# Reading side-chain changes in a minibinder for the Pks15/1 carrier domain

How can a small protein cover a patch of greasy side chains when charged groups lie all around it? That is the problem posed by this site on the carrier domain of Pks15/1, a type I polyketide synthase of phenolphthiocerol synthesis in Mycobacterium bovis. Leucine, valine, proline and phenylalanine share the surface with acidic and basic residues, which are costly to separate from water.

The target sequence is: ELLVGLVCLQAAAVLGRPSAEDVDPDTEFGDLGFDSLTAVELRNRLKTATGLTLPPTVIFDHPTPTAVAEYVAQQM

The starting binder, a helical protein of 83 residues, is: SEEEEQRQALIEAIREAPIEDEAQRERLLEAVDPLRGRLSADELRRLRELMQNGEGRAEAAASIEDLAELFAERPGARERFRQ

Modelled complex:
Amino acid sequence: ELLVGLVCLQAAAVLGRPSAEDVDPDTEFGDLGFDSLTAVELRNRLKTATGLTLPPTVIFDHPTPTAVAEYVAQQM
Amino acid sequence: SEEEEQRQALIEAIREAPIEDEAQRERLLEAVDPLRGRLSADELRRLRELMQNGEGRAEAAASIEDLAELFAERPGARERFRQ
Repeated sequence: ELLVGLVCLQAAAVLGRPSAEDVDPDTEFGDLGFDSLTAVELRNRLKTATGLTLPPTVIFDHPTPTAVAEYVAQQM
Repeated sequence: SEEEEQRQALIEAIREAPIEDEAQRERLLEAVDPLRGRLSADELRRLRELMQNGEGRAEAAASIEDLAELFAERPGARERFRQ
């Protein structure tokens, strides 16, 4: 339910930012400063945090934190 | 090229890392090959630095395997973050 906050928290950790509030959930990951390496790092962190099997393409297919959170919610 | 230099440095870091599971080392070395031309020199350098740092080595290994899987799954994929 609060999955957007989880995604933003994990994205902040990947980017080395101090808090989830520094990540705008409606900004595309590319505009947040992600590259291919940080995208797979985020996917791996989300896999660990949720226990879900997530496709390696998930950050590419759902390019904002909100979109990823919606996808993850559907998998639960 | 700078990308190839960093890719070779990553390969050497994997060979030199204190990885106890030799099957894992072999899988990592095999996974680096599909990354040719798919990552920037900076991305490769960051992976190498993590592999050389004991605290980040497990994350680097997971990332290498995930990247190889990503590019195998989308062999014609456009790199959204590299436009």

All structures and binding effects here are computed predictions, not experimental measurements.

At the start, the binder's third helix meets target Asp35, Ser36 and Leu37. Its fourth helix runs past target Val40 toward Pro56 and Thr57, and its fifth sets Phe81 against a patch that includes target Phe34, Ala39 and Phe60. Each mutant is made from the baseline, meaning the best design so far, and is compared with it.

## R48E

The R48E mutant is predicted to be about as able to bind the target as the starting design. Position 48 lies in the binder's third helix, where neither arginine nor glutamate keeps a lasting contact with the target. That probably explains why even a charge reversal matters so little. Arg48 stays.

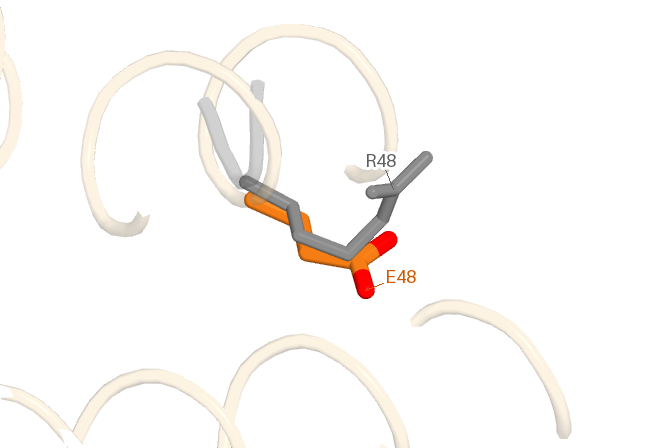
R48E, with the old side chain in gray and the new in orange; target residues, blue in close-ups, are too distant to appear here. In every panel, a dashed line is a polar contact in that particular model; the text follows the consensus of the predictions, so the two can differ.

## G56K

For the G56K mutant, the computed affinity improves. Neither glycine nor lysine at this position in the fourth helix holds on to the target, and the differences appear elsewhere. Binder Arg74 replaces Leu70 against target Phe60, while binder Phe81 loses touch with target Phe29 and Gly30.

These shifts do not clearly explain the gain. One possibility is that lysine steadies the helix, since glycine is flexible and forms helices poorly. G56K enters the baseline.

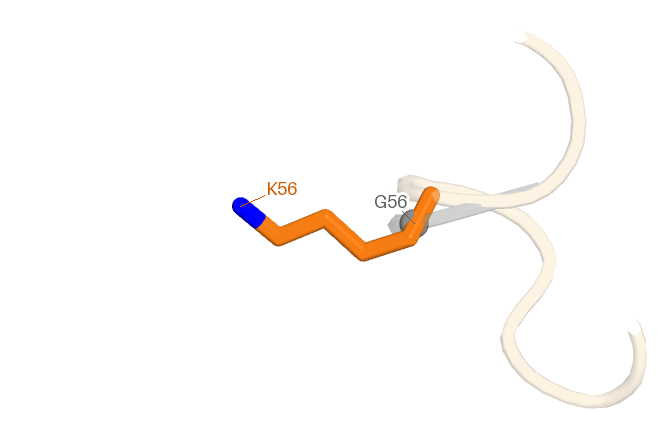
G56K, with no target residue near enough to be drawn.

## F71Q

F71Q is expected to weaken binding. Binder Phe71, in the fourth helix, only grazes target Ser36, and glutamine makes no persistent contact. Among other shifts, binder Leu67 loses target Leu37 and binder Glu73 loses target Thr57, although Phe81 regains its earlier partners. The aromatic ring may therefore serve mainly to brace neighboring binder side chains. Phe71 is retained.

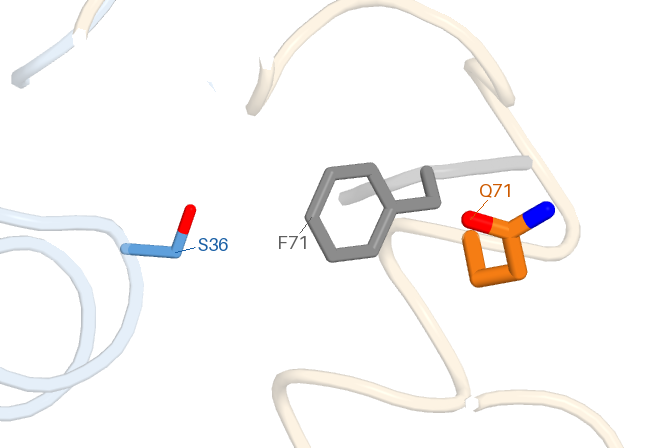
F71Q beside target Ser36.

## S63V

In silico, S63V should lower affinity for the target. Binder Ser63, in the fourth helix, lightly brushes target Leu37, Val40 and Glu41. Valine settles against Val40, but binder Leu47 loses its contact with target Leu37. Valine branches close to the backbone, so it may crowd its neighbors or strain the helix. A new hydrophobic contact has to be weighed against whatever it displaces. The baseline keeps Ser63.

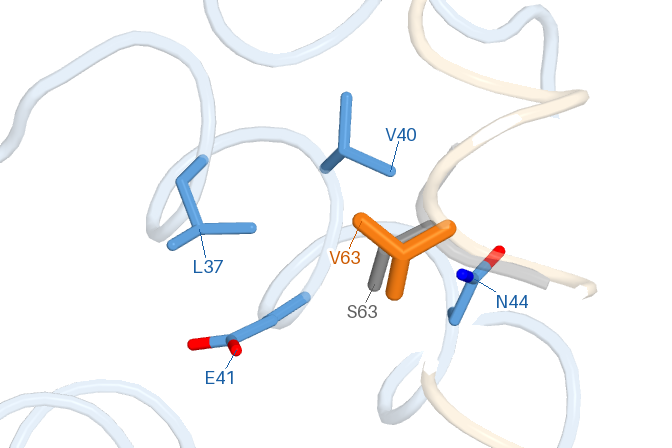
S63V with target Leu37, Val40, Glu41 and Asn44.

## R82K

R82K is predicted to leave the binder's hold on the target much the same. This loop position near the end of the chain has no stable partner on the target with either side chain, and the positive charge is preserved. Binder Leu70 takes over from Arg74 against target Phe60, with no apparent net effect. The change is not carried forward.

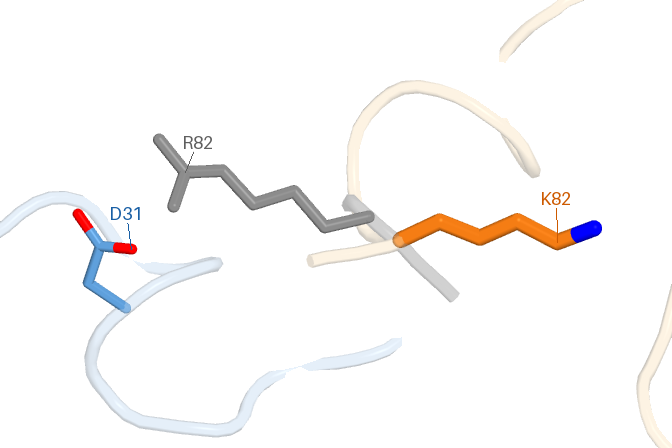
R82K with target Asp31.

## E43N

For the E43N mutant, the modelled affinity declines. Binder Glu43, in the third helix, looks uncomfortable because it lies against target Asp35, another negative charge. However, it also hydrogen-bonds to the backbone of target Ser36 and Leu37. These residues begin a helix, where exposed backbone NH groups generally welcome a carboxylate.

Asparagine hydrogen-bonds to Asp35 and touches Leu37, but gives up the backbone bonds. Binder Arg46 also switches its salt bridge from target Asp35 to Glu41. The original arrangement seems to be worth more than relief from the repulsion, and Glu43 stays.

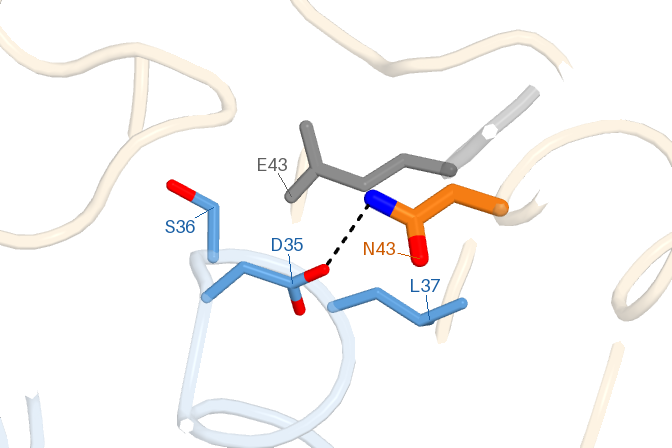
E43N with target Asp35, Ser36 and Leu37.

## E43H

E43H is expected to weaken binding greatly. Histidine hydrogen-bonds to target Asp35 and rests against both Asp35 and Leu37. Once more, glutamate's bonds to the target backbone disappear, and binder Arg46 turns from target Asp35 to Glu41. A mostly neutral ring is probably a poor substitute for a carboxylate here, though the contacts do not show why it fares worse than asparagine. The baseline is unchanged.

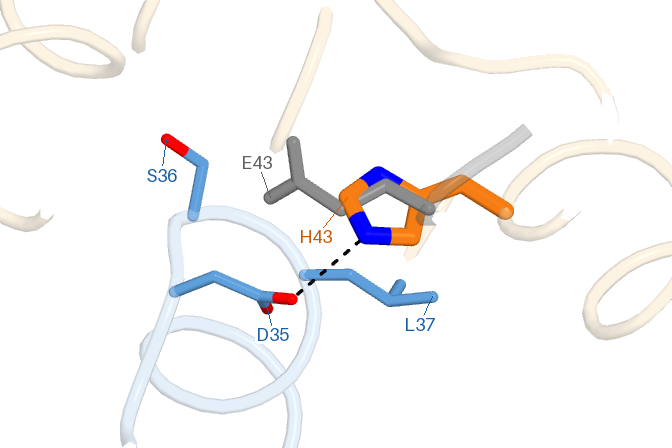
E43H with target Asp35, Ser36 and Leu37.

## A77L

In silico, A77L should make little difference to affinity. Alanine at this position in the fifth helix already touches target Phe60, and leucine does too. Nearby contacts are traded: binder Phe81, for example, gains target Phe29 and Gly30 but loses Ser36. The extra bulk appears to rearrange the packing without improving it, so Ala77 remains.

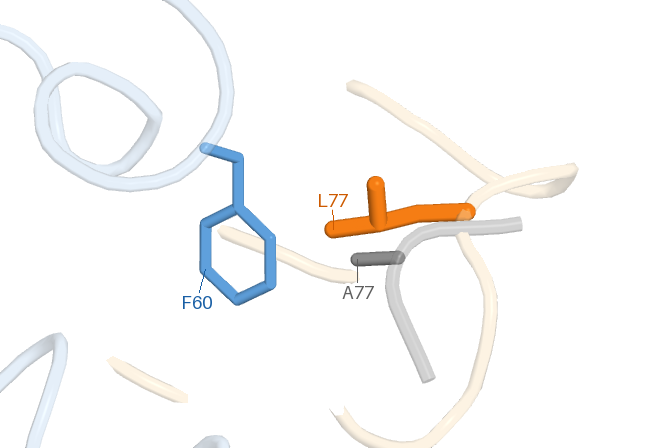
A77L beside target Phe60.

## L47F

The L47F mutant is predicted to be far less able to bind the target. Binder Leu47, in the third helix, nestles against target Leu37. With phenylalanine, no reliable bound arrangement emerges, so there are no new contacts to interpret. A plausible reading is that the rigid ring does not fit a space that suits leucine, even though both are hydrophobic. Leu47 is kept.

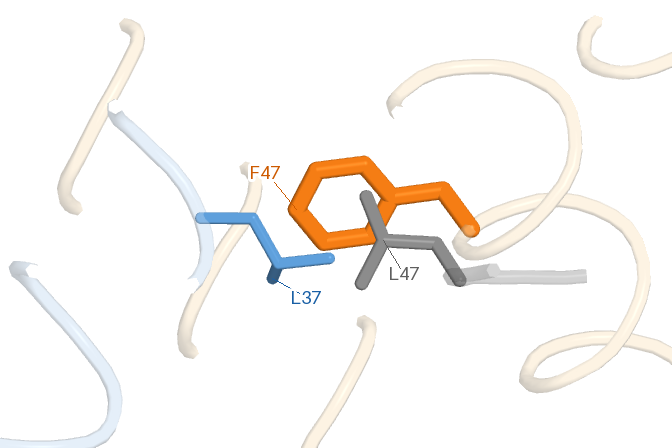
L47F beside target Leu37.

## E43Y

For the E43Y mutant, the predicted affinity falls sharply. The binder cannot be placed on the target with any certainty, leaving tyrosine's contacts unknown. Like asparagine and histidine, tyrosine lacks the carboxylate that grips the backbone of target Ser36 and Leu37, and it is bulkier than either. Together these mutants suggest that glutamate's reach and charge suit this spot. Glu43 again stays.

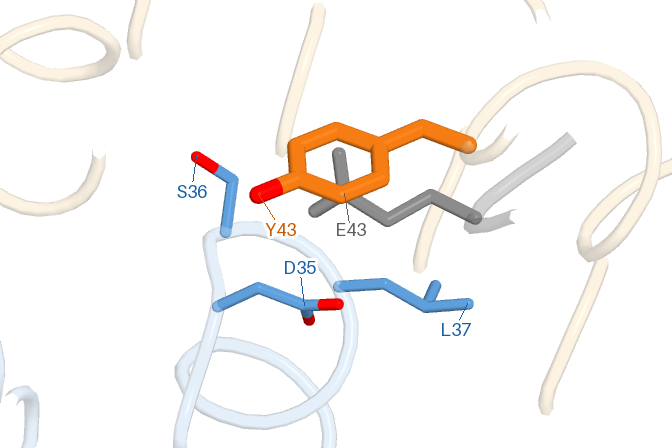
E43Y with target Asp35, Ser36 and Leu37.

## S63D

S63D is expected to leave binding essentially as it is. Aspartate makes fuller contact with target Leu37 and Val40 than serine does, but it brings a negative charge close to target Glu41. These effects may cancel. Unlike valine, it leaves binder Leu47 in contact with the target, which hints that shape matters at this position. Ser63 remains in the baseline.

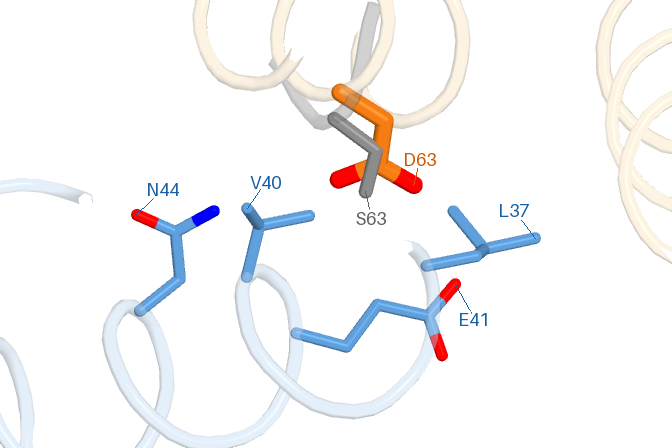
S63D with target Leu37, Val40, Glu41 and Asn44.

## R46K

In silico, R46K should reduce affinity. At this position in the third helix, arginine and lysine both form a salt bridge with target Asp35 and lean on Leu37, so the direct contacts do not explain the loss. Among the surrounding shifts, binder Glu59 comes near the like-charged target Glu41, and binder Phe81 exchanges target Ser36 for Phe29. Arginine's broad, flat charged group may hold the local geometry better than lysine's compact tip. Arg46 is retained.

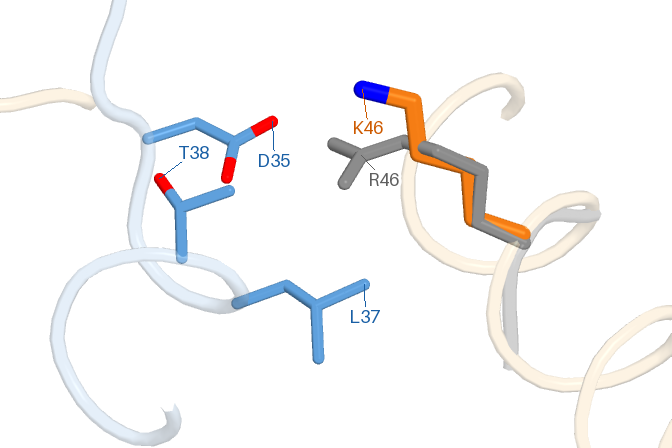
R46K with target Asp35, Leu37 and Thr38.

## R74M

R74M is predicted to leave the binder better able to bind the target. Binder Arg74, in the loop between the fourth and fifth helices, lies against target Thr57 and Phe60 and forms a salt bridge with Asp61. Methionine keeps the packing and gives up the bridge. Binder Leu70 now reaches target Val40 and Phe60, and binder Phe81 regains target Phe29, although binder Glu73 loses target Thr57.

An exposed salt bridge often contributes little, because water already satisfies both charges. A flexible nonpolar side chain probably suits the surroundings of Phe60 better. R74M joins G56K in the baseline.

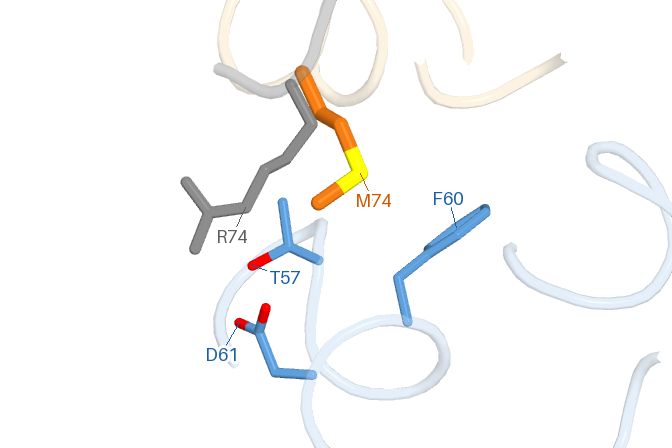
R74M with target Thr57, Phe60 and Asp61.

## D66S

For the D66S mutant, the computed affinity rises. Binder Asp66, in the fourth helix, touches target Val40 and forms a salt bridge with target Arg43. Serine keeps the Val40 contact and hydrogen-bonds to target Arg43 and Asn44, while binder Leu70 gains target Pro56. The benefit could come from the new bonds, the smaller size, or the removal of a charge beside a hydrophobic residue, and this mutant alone cannot separate them. D66S is carried forward.

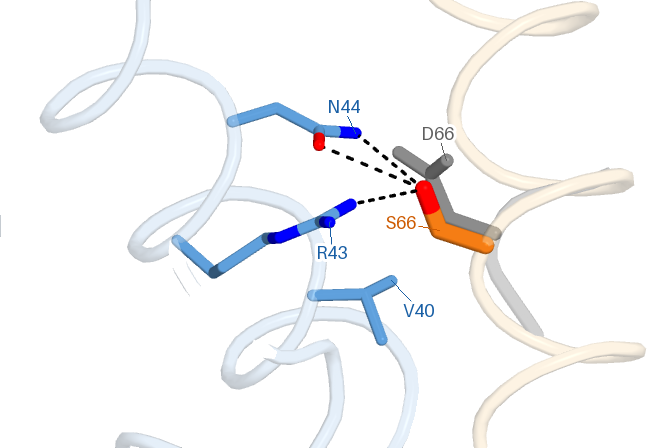
D66S with target Val40, Arg43 and Asn44.

## S66N

S66N is expected to weaken binding. Asparagine still touches target Val40 and hydrogen-bonds to target Arg43, but the bond to Asn44 goes, as does the contact between binder Leu70 and target Pro56. Asparagine is neutral and about as large as aspartate, so lack of charge seems insufficient to match serine. The larger side chain may hold the helix away from the target. Ser66 stays.

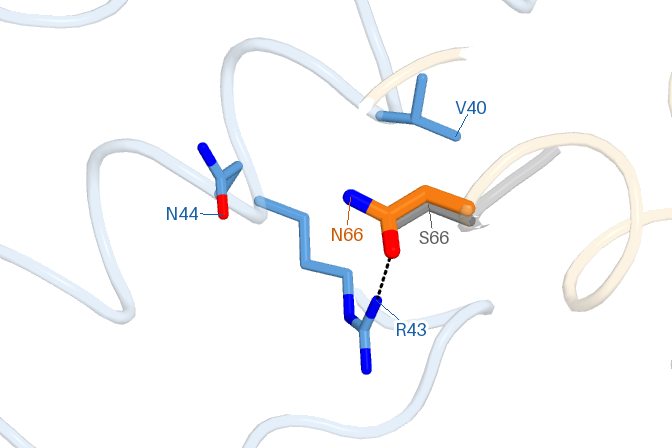
S66N with target Val40, Arg43 and Asn44.

## S66A

In silico, S66A should not appreciably alter affinity. Alanine keeps the contact with target Val40 but cannot make serine's hydrogen bonds to target Arg43 and Asn44. Since losing them costs so little, small size is the likelier reason that serine outperforms aspartate and asparagine. The baseline keeps Ser66.

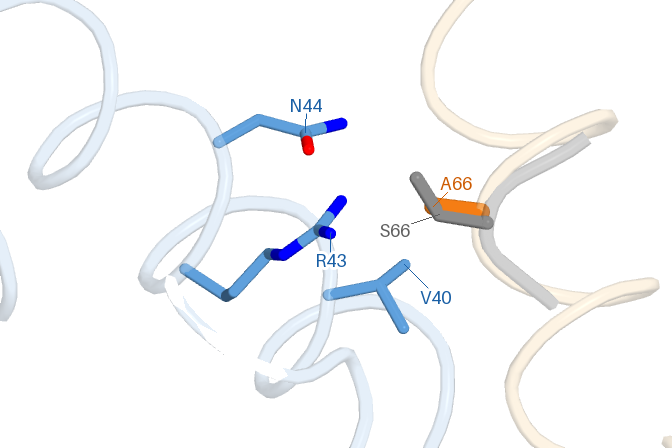
S66A with target Val40, Arg43 and Asn44.

## G56K, D66S and R74M together

The best design overall carries G56K, D66S and R74M. It is predicted to bind far better than the starting design, and its interface is modelled with confidence.

Its sequence is: SEEEEQRQALIEAIREAPIEDEAQRERLLEAVDPLRGRLSADELRRLRELMQNGEKRAEAAASIESLAELFAEMPGARERFRQ

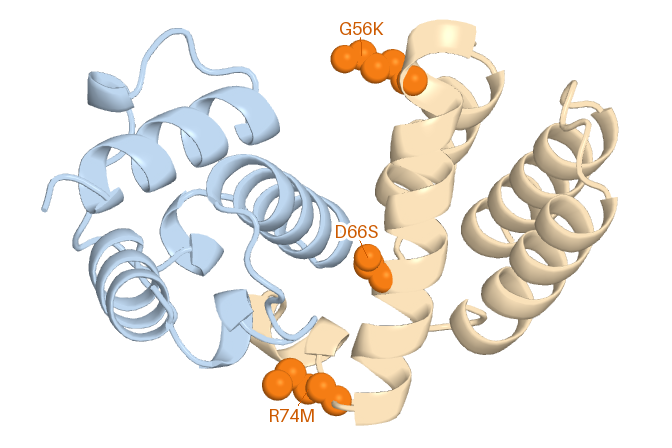
The whole final complex, with the target in pale blue, the binder in pale orange, and the side chains changed by G56K, D66S and R74M as orange spheres.

## What this target wants from a binder

Around target Asp35, Ser36 and Leu37, the predictions favor a glutamate at binder position 43 to bond with the backbone, an arginine at 46 to pair with Asp35, and a leucine at 47 to fit against Leu37. Across the rest of the site they favor nonpolar cover. Binder Leu67 and Leu70 span the surface from target Leu37 to Phe60, and binder Met74, Ala77 and Phe81 gather around Phe60, although the roles of Leu67, Leu70 and Phe81 are inferred from contacts alone. Facing target Val40, binder position 66 does best with a small side chain, either serine or alanine. Lys56 and Phe71 are also favored, perhaps because they support the binder's own structure.

The predictions argue against replacing binder Glu43 with an amide or a ring, exchanging Arg46 for lysine, or making Phe71 a glutamine. They also disfavor phenylalanine at 47, valine at 63, and aspartate or asparagine at 66, all places where the side chain's size and shape appear to matter.